# Nanobody substitutions against the toxin RelE

The target is the addiction module toxin RelE from the Microgenomates group.

Target sequence: MLKIKRKGTFNTQYRNLTQESPESIGVIDSQVRLFAKNPKDTRVKNHLLKRKLKGKWAFSITDDIRIVYEWQAKNTVRFLRIGPHTTAYKDKGLQSKT

Starting nanobody, numbered sequentially along the chain: EVQLVESGGGLVQPGGSLRLSCAASGFTFDDSVMSWVRQAPGKGLEWVATISSILGIADYVDSVQGRFTISRDNAKKSLYLQMNSLRAEDTAVYYCARLLSGSSYRSLPFDKRGQGTLVTVSS

Predicted complex (target, then binder):
Amino acid sequence: MLKIKRKGTFNTQYRNLTQESPESIGVIDSQVRLFAKNPKDTRVKNHLLKRKLKGKWAFSITDDIRIVYEWQAKNTVRFLRIGPHTTAYKDKGLQSKT
Amino acid sequence: EVQLVESGGGLVQPGGSLRLSCAASGFTFDDSVMSWVRQAPGKGLEWVATISSILGIADYVDSVQGRFTISRDNAKKSLYLQMNSLRAEDTAVYYCARLLSGSSYRSLPFDKRGQGTLVTVSS
């Protein structure tokens, strides 16, 4: 299984998400386990990110919730962000048209 | 089939420490989110702590934050609760529990609990 490290931003977002939706802890756990056993498992929809997050990866927790991560070594990943795909991928300075 | 066996309770003075253990069998422990819950005399069940299975991220009820530490050993199929700086209000029967799929870890019911282990904190 992959070794998983976590950035402080991920831990904060994880805590906020699970405090607002405590039922999500089990879903996150299940999907992270699938990912860690085989990041190519089609159920996690793992993919390389482009543009502002070039070189980063994401996989799915739910239809909306993503984990953004990076490879640190052959068998080690670092989780960077978790949340709805609109906030998980959000970059500084991006604003909706209003 | 699912069995959870708690141990390590006892009588302790305020400010003391105890370490609870839970031996699990009859399910895939490694894939399960696990919790400690407690029941004080004449009261309902109260959630105490939860630990996720793969990320190992713990959460605690506010009244025990900083005093209790939940941990797990997946190889031994065991869950632990280190209790420090114990107070009289921690007196309860402590149960380990498996979080049911789709359940909030702060809501009941939990899946299949054992007999529990009694912790008495008294002068």

All structures and outcomes here are computed rather than measured, and may not reflect real binding.

## 1. Ser52Lys/Arg106His

Binder Ser52, in CDR2, grazes target Tyr14, Ile25 and Asp29, while Arg106, in CDR3, just reaches target Gln19. With lysine and histidine in their places, the predicted interface is far worse than that of the starting design, which remains the baseline.

The variant cannot be placed reliably on the target. Lysine could in principle pair with Asp29, but it may be too long for the space around the serine.

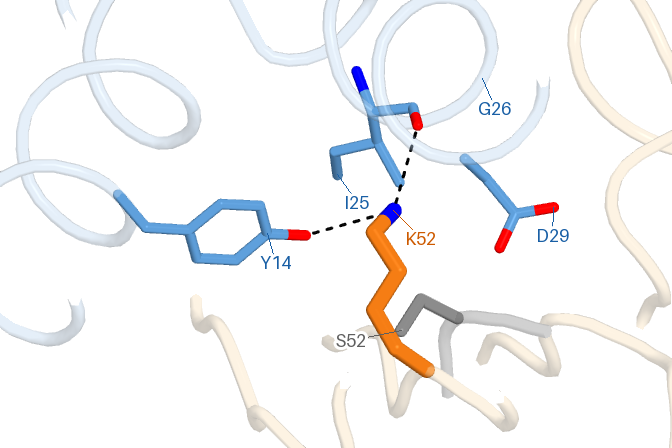
Ser52Lys near target Tyr14, Ile25 and Asp29, with the old side chain gray, the new one orange and target residues blue. These views use one predicted model apiece and draw its polar contacts as dashes; only those that persist from model to model count as bonds in the text.

## 2. Ser52Lys/Ile57Trp

Ser52Lys now comes with tryptophan at CDR2 position 57, where isoleucine rests against target Arg6 and Tyr14. In a word, the prediction is worse, and by a wide margin.

Again no dependable binding geometry emerges. The shared lysine is a natural suspect, although the bulky tryptophan may add a cost of its own.

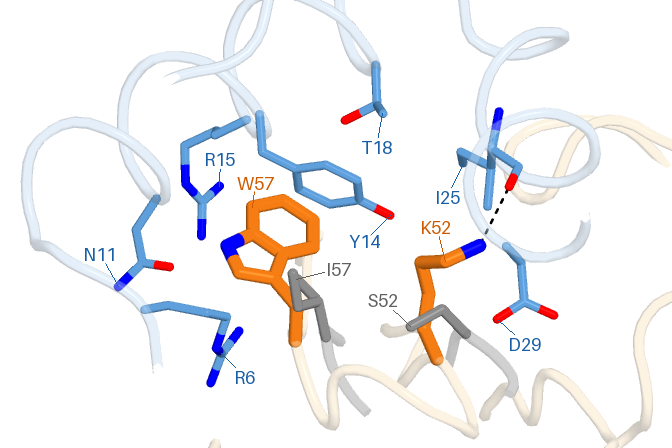
Ser52Lys/Ile57Trp among target Arg6, Tyr14, Arg15, Ile25 and Asp29.

## 3. Asp31Ile/Ile57Leu/Tyr105Ser

Asp31, in CDR1, forms a salt bridge with target Arg33. Binder Ile57 lies against target Arg6 and Tyr14, and Tyr105, in CDR3, covers target Pro22 and Ile25. These substitutions are predicted to make the binder neither tighter nor looser, so the baseline stays.

Ile31 gives up the salt bridge but packs against Arg33 and hydrogen-bonds to it through the backbone. Leu57 keeps both neighbours, while Ser105 makes no lasting contact. The salt bridge and aromatic ring seem dispensable here, unless gains and losses cancel.

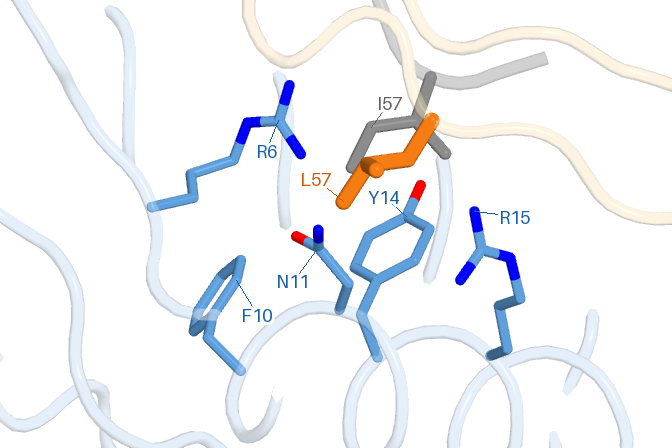
Ile57Leu beside target Arg6, Asn11, Tyr14 and Arg15.

## 4. Gly102His/Arg106Asn

Both positions are in CDR3, where Gly102 skims target Glu23 and Arg106 skims target Gln19. With histidine and asparagine in place, predicted binding is about the same as for the baseline, and neither is kept.

His102 finds no steady partner and Asn106 only brushes Glu23. Elsewhere, binder Asp59 gains a hydrogen bond to Gln19 as binder Tyr105 leaves target Pro22. The substituted positions appear peripheral in this pose.

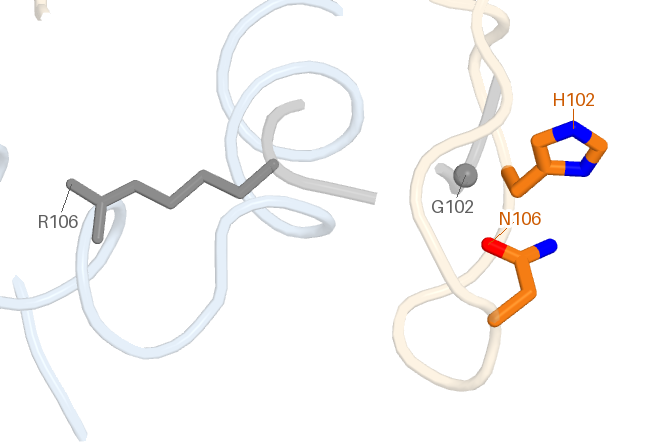
Gly102His/Arg106Asn with the old binder laid onto the new pose and no target residue near enough to draw.

## 5. Ile57Thr/Arg106Glu

Threonine replaces the binder isoleucine lying against target Arg6 and Tyr14, and glutamate reverses the binder's charge near target Gln19. One would expect this variant to bind more weakly than the baseline, and it is set aside.

Its placement is too uncertain for contacts to be read. A smaller, more polar side chain at 57 may cover Tyr14 less well, but the charge reversal could also matter.

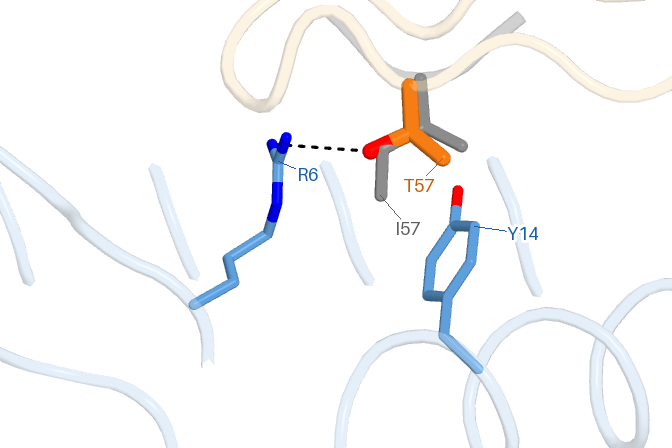
Ile57Thr next to target Arg6 and Tyr14.

## 6. Ile57Trp/Tyr105Met/Arg106Ser

This variant enlarges binder Ile57 beside target Arg6 and Tyr14, removes the Tyr105 ring from target Pro22 and Ile25, and shortens Arg106 near target Gln19. The modelled interface is worse than the baseline's.

No trustworthy pose results. Because position 105 has already accepted serine in a neutral variant, crowding by Trp57 is a plausible cause, though it is not isolated.

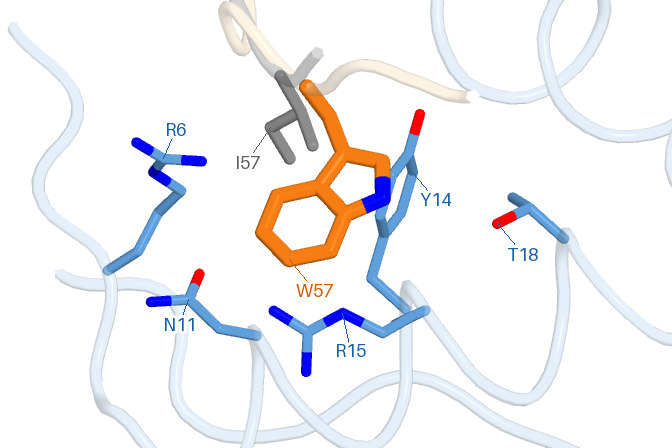
Ile57Trp with target Arg6, Asn11, Tyr14, Arg15 and Thr18.

## 7. Leu55Tyr/Ile57Phe

Leu55, in CDR2, sits in a hydrophobic patch formed by target Phe10, Tyr14, Val32 and Phe79, and its backbone hydrogen-bonds to target Arg6. Binder Ile57 touches Arg6 and Tyr14. Making both aromatic is predicted to give a looser binder than the baseline.

Tyr55 meets target Ile4, Tyr14, Asp29 and Val32 and hydrogen-bonds to Tyr14, but loses Phe10, Phe79 and the Arg6 bond. Phe57 lies against target Asn11 and Tyr14, and binder Asp59 gains a salt bridge to target Arg15. The rings seem to shift the loop, and the new contacts apparently do not repay the loss.

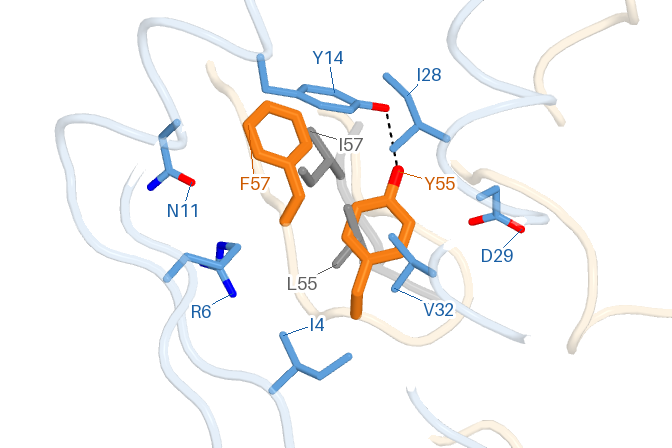
Leu55Tyr/Ile57Phe among target Ile4, Arg6, Asn11, Tyr14, Asp29 and Val32.

## 8. Ser53Asp/Leu55Glu/Ile57Glu

Binder Ser53 hydrogen-bonds to target Asp29 and Arg33, Leu55 occupies the hydrophobic patch, and Ile57 flanks it. With all three CDR2 residues made acidic, computed binding is far weaker than for the baseline.

The variant has no well-defined position on the target. Burying a carboxylate at 55 is probably costly, and Asp53 may repel the Asp29 that serine bonds to.

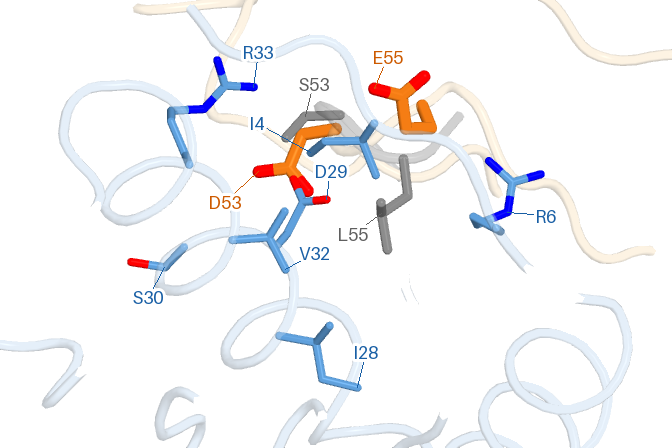
Ser53Asp/Leu55Glu laid onto the baseline pose, near target Arg6, Asp29, Val32 and Arg33.

## 9. Ser53His/Ile57Val

Histidine replaces the binder serine that bridges target Asp29 and Arg33, and valine trims the side chain touching target Arg6 and Tyr14. One would expect this variant to bind far more weakly than the baseline.

Its contacts cannot be assigned with confidence. Valine is the milder change, so the likelier problem is an imidazole ring where a small hydroxyl fits.

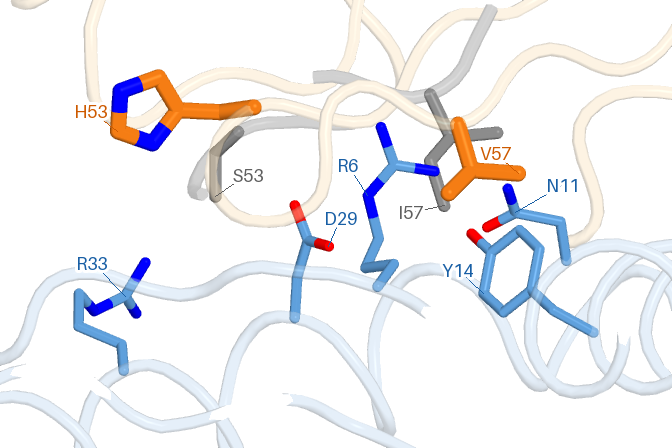
Ser53His/Ile57Val with target Arg6, Tyr14, Asp29 and Arg33.

## 10. Leu55Lys/Ile57Gln/Ser104Ile

Binder Leu55 and Ile57, which share target Arg6 and Tyr14, become polar. Ser104, a CDR3 residue lightly touching target Pro22 and Glu23, becomes hydrophobic. The expectation is much weaker binding than for the baseline.

No convincing complex forms in the prediction. Variants with either charge at 55 have now fared badly, which suggests that the patch needs a nonpolar partner.

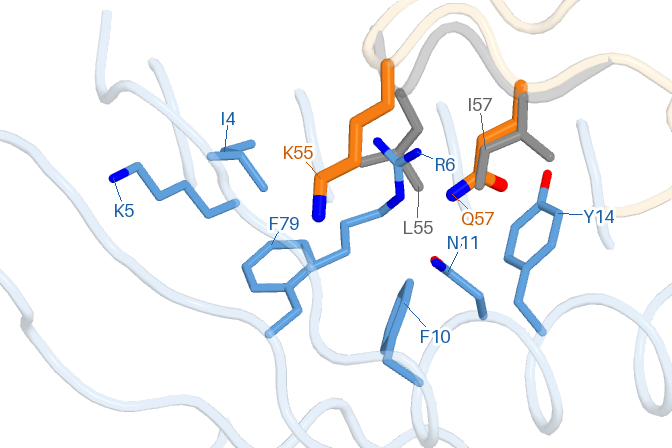
Leu55Lys/Ile57Gln laid onto the baseline pose, near target Arg6, Phe10, Tyr14 and Phe79.

## 11. Ile54Met/Leu55Val

Ile54, in CDR2, lies along target Asp29, Val32 and Arg33, next to binder Leu55 in the hydrophobic patch. With methionine and valine, the predicted interface is about equal to the baseline's, and the pair is not carried forward.

Met54 keeps those contacts and also reaches target Met1. Val55 loses target Val32 and Phe79 but retains Phe10, Tyr14 and the backbone bond to Arg6, adding another to Asp29. Aliphatic exchanges seem tolerable while the backbone stays anchored.

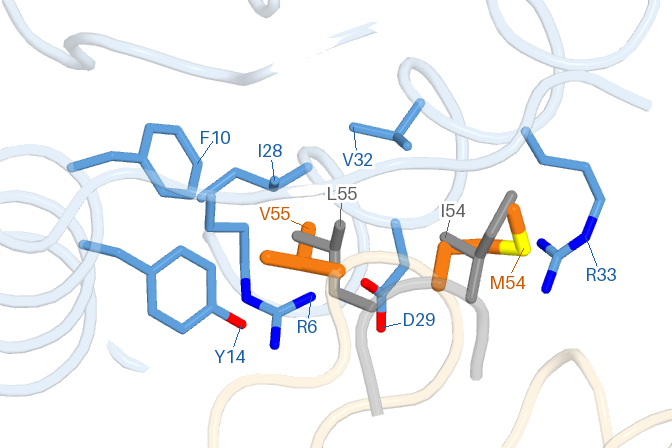
Ile54Met/Leu55Val among target Arg6, Phe10, Tyr14, Asp29, Val32 and Arg33.

## 12. Ser52Asp/Ala58Gly

Binder Ser52 makes only glancing contact with target Tyr14, Ile25 and Asp29, and Ala58, also in CDR2, has no steady partner. In a word, the prediction is better, and this variant becomes the baseline.

The Gly58 backbone hydrogen-bonds to target Arg15, and binder Leu55 adds packing against target Arg6. Glycine's flexibility may permit the new bond. Asp52 sits close to the like-charged Asp29, which does not explain an improvement, so it may simply be tolerated.

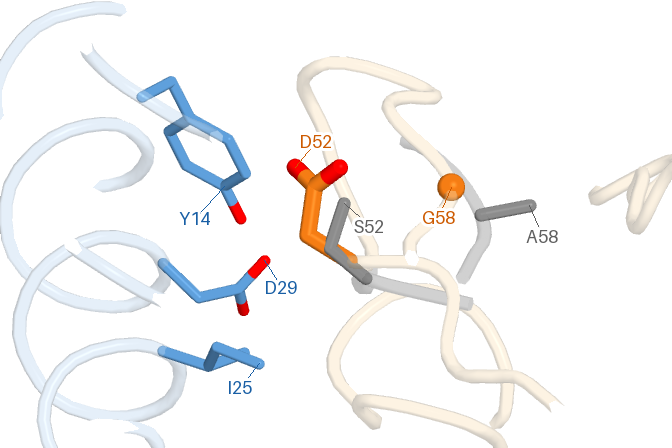
Ser52Asp/Ala58Gly with target Tyr14, Ile25 and Asp29.

## 13. Asp31Glu/Val33Ile

Two CDR1 residues each grow by one carbon. Asp31 holds target Arg33 through packing, a salt bridge and a backbone hydrogen bond, and Val33 touches target Asp29. The pair is predicted to make a tighter binder and joins the baseline.

Ile33 spans target Ile25 as well as Asp29. Glu31 keeps only its packing against Arg33, while binder Asp30 gains a backbone bond to that arginine. Added hydrophobic contact with Ile25 may account for the gain, though the substitutions are not separated.

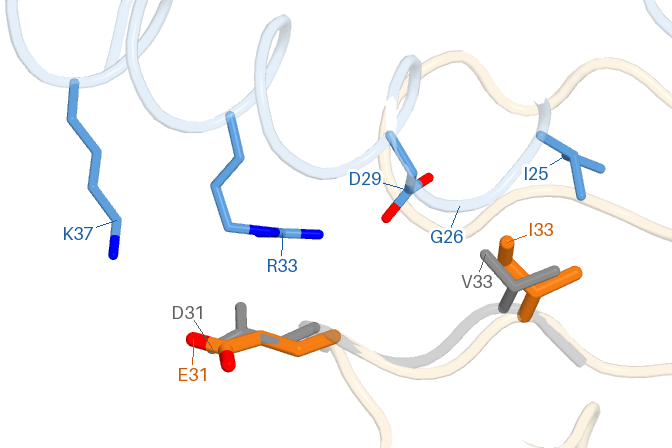
Asp31Glu/Val33Ile beside target Ile25, Asp29, Arg33 and Lys37.

## 14. Thr50Ile/Ile54Val/Gly56Ile

In CDR2, Thr50 just reaches target Ile25, Ile54 rests on target Asp29, Val32 and Arg33, and Gly56 has no stable contact. With these substitutions in place, modelled binding is stronger than for the baseline, and all three are carried forward.

Ile50 packs against Ile25, which binder Asp52 no longer does. Val54 stops packing against Asp29 but keeps its backbone bond there and its other neighbours, while Ile56 only brushes target Arg6. Binder Glu31 gains a backbone bond to Arg33. Better nonpolar cover for Ile25 is again a plausible contributor.

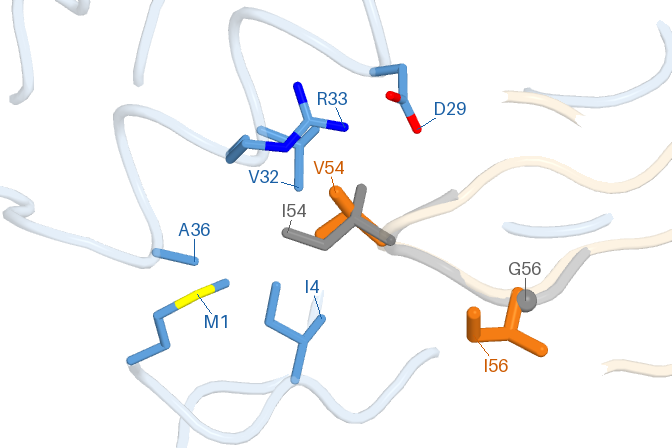
Ile54Val/Gly56Ile near target Ile4, Asp29, Val32 and Arg33.

## 15. Glu31Phe/Ile50Leu

In the current baseline, binder Glu31 engages target Arg33 and forms a salt bridge with target Lys37, while Ile50 covers target Ile25. One would expect the variant with phenylalanine and leucine to bind far more weakly, so it is dropped.

Leu50 still meets Ile25 and Phe31 still lies against Arg33, but the salt bridge and the backbone bond to Arg33 disappear. Binder Asp59 also loses its hydrogen bond to target Gln19. These losses may contribute, although the neutral variant containing Ile31 argues against a strict need for an acid.

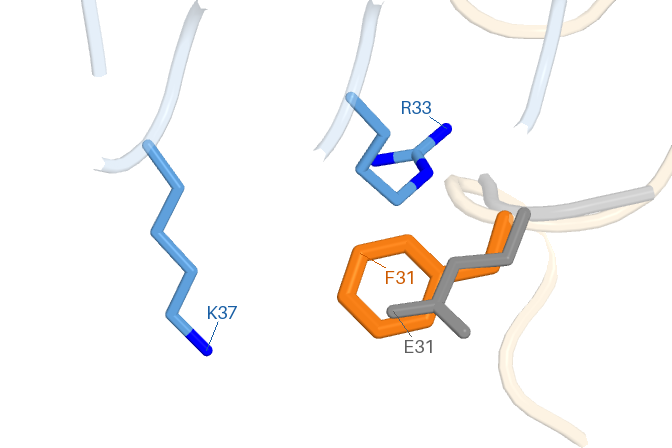
Glu31Phe beside target Arg33 and Lys37.

## 16. Leu55Phe/Tyr105Arg/Arg106Lys

Binder Leu55 fills the hydrophobic patch and bonds to target Arg6. Tyr105 now hydrogen-bonds to the backbone of target Thr18 and touches Pro22, and binder Arg106 rests on target Gln19. The variant's computed interface is far worse than the baseline's.

Phe55 keeps leucine's packing partners but, like Tyr55 earlier, loses the backbone bond to Arg6. Arg105 retains only Pro22, Lys106 disengages, and binder Glu31 and Val54 each lose a contact with target Arg33. A ring at 55 may displace the backbone, with the CDR3 losses possibly adding to the cost.

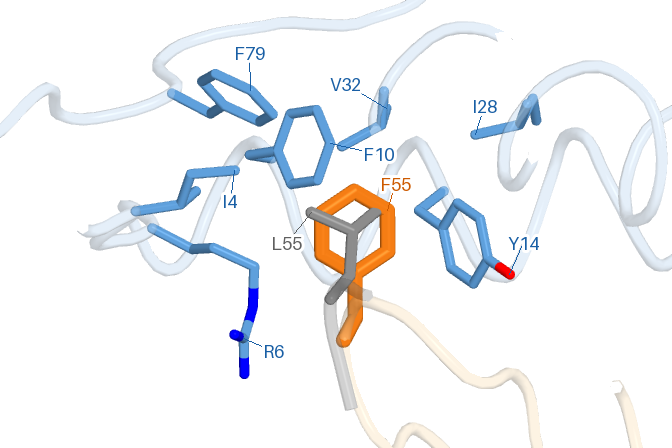
Leu55Phe among target Arg6, Phe10, Tyr14, Val32 and Phe79.

## 17. Ser53Asp/Gly58Phe

Binder Ser53 hydrogen-bonds to target Asp29 and Arg33, and the Gly58 backbone bonds to target Arg15. In short, the prediction for this pair is much worse than for the baseline.

The binding geometry is left unresolved. Asp53 would put another negative charge near binder Asp52 and target Asp29, and phenylalanine may disfavor the backbone shape that glycine allows.

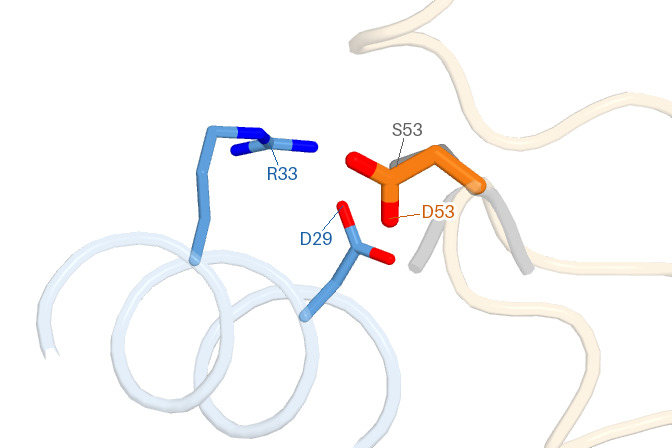
Ser53Asp laid onto the baseline pose, beside target Asp29 and Arg33.

## 18. Ser53His/Gly102Arg

Histidine replaces the binder serine bonded to target Asp29 and Arg33, and arginine replaces a CDR3 glycine with no lasting contact. The substitutions are predicted to make the binder far looser, so the baseline stands.

There is no reliable pose to inspect. Every variant that replaces Ser53 fares this way whatever accompanies it, which points to the serine's small size and hydrogen bonds as important.

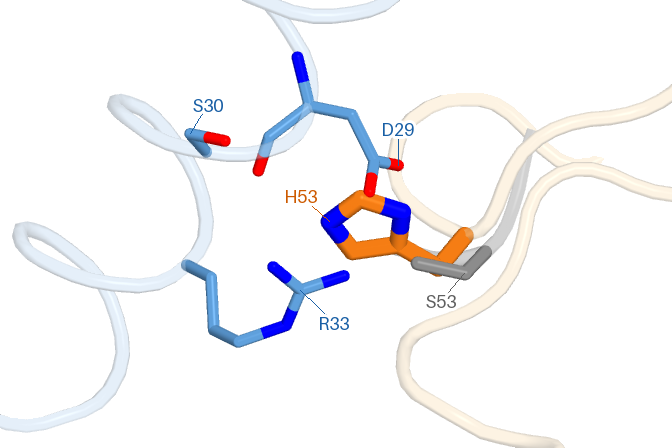
Ser53His laid onto the baseline pose, beside target Asp29, Ser30 and Arg33.

## The resulting design

The best design is variant 14, which carries Asp31Glu/Val33Ile/Thr50Ile/Ser52Asp/Ile54Val/Gly56Ile/Ala58Gly. Its interface is modelled with confidence and is predicted to be far better than the starting one.

Final sequence: EVQLVESGGGLVQPGGSLRLSCAASGFTFDESIMSWVRQAPGKGLEWVAIIDSVLIIGDYVDSVQGRFTISRDNAKKSLYLQMNSLRAEDTAVYYCARLLSGSSYRSLPFDKRGQGTLVTVSS

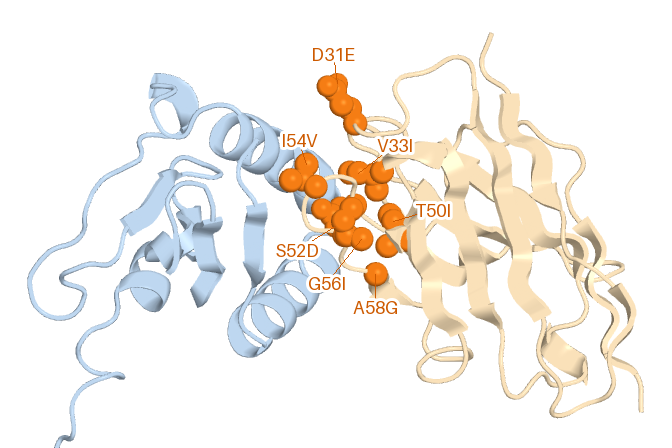
The whole final complex, with the target pale blue, the binder pale orange and side chains that differ from the start as orange spheres.

## What this target wants from a binder

The predictions favor an interface carried by CDR2. Its core is serine at 53, bonded to target Asp29 and Arg33, with aliphatic residues at 54, 55 and 57. Leucine suits 55 because it reaches target Phe10, Tyr14, Val32 and Phe79 while preserving the backbone bond to Arg6.

Around this core, the favored design has isoleucines at 33 and 50 over target Ile25, glycine at 58 bonded to target Arg15, and glutamate at 31 beside target Arg33 and Lys37. These arrive in combinations, so their individual worth is inferred. Binder Asp59, Tyr105 and Arg106 add contacts along target Arg15 to Pro22, although 105 and 106 tolerate some change in the starting design.

The predictions disfavor variants with lysine at 52, aspartate or histidine at 53, charged or aromatic residues at 55, and polar or aromatic residues at 57. Overall, they favor modest aliphatic adjustments that leave the CDR2 hydrogen bonds intact.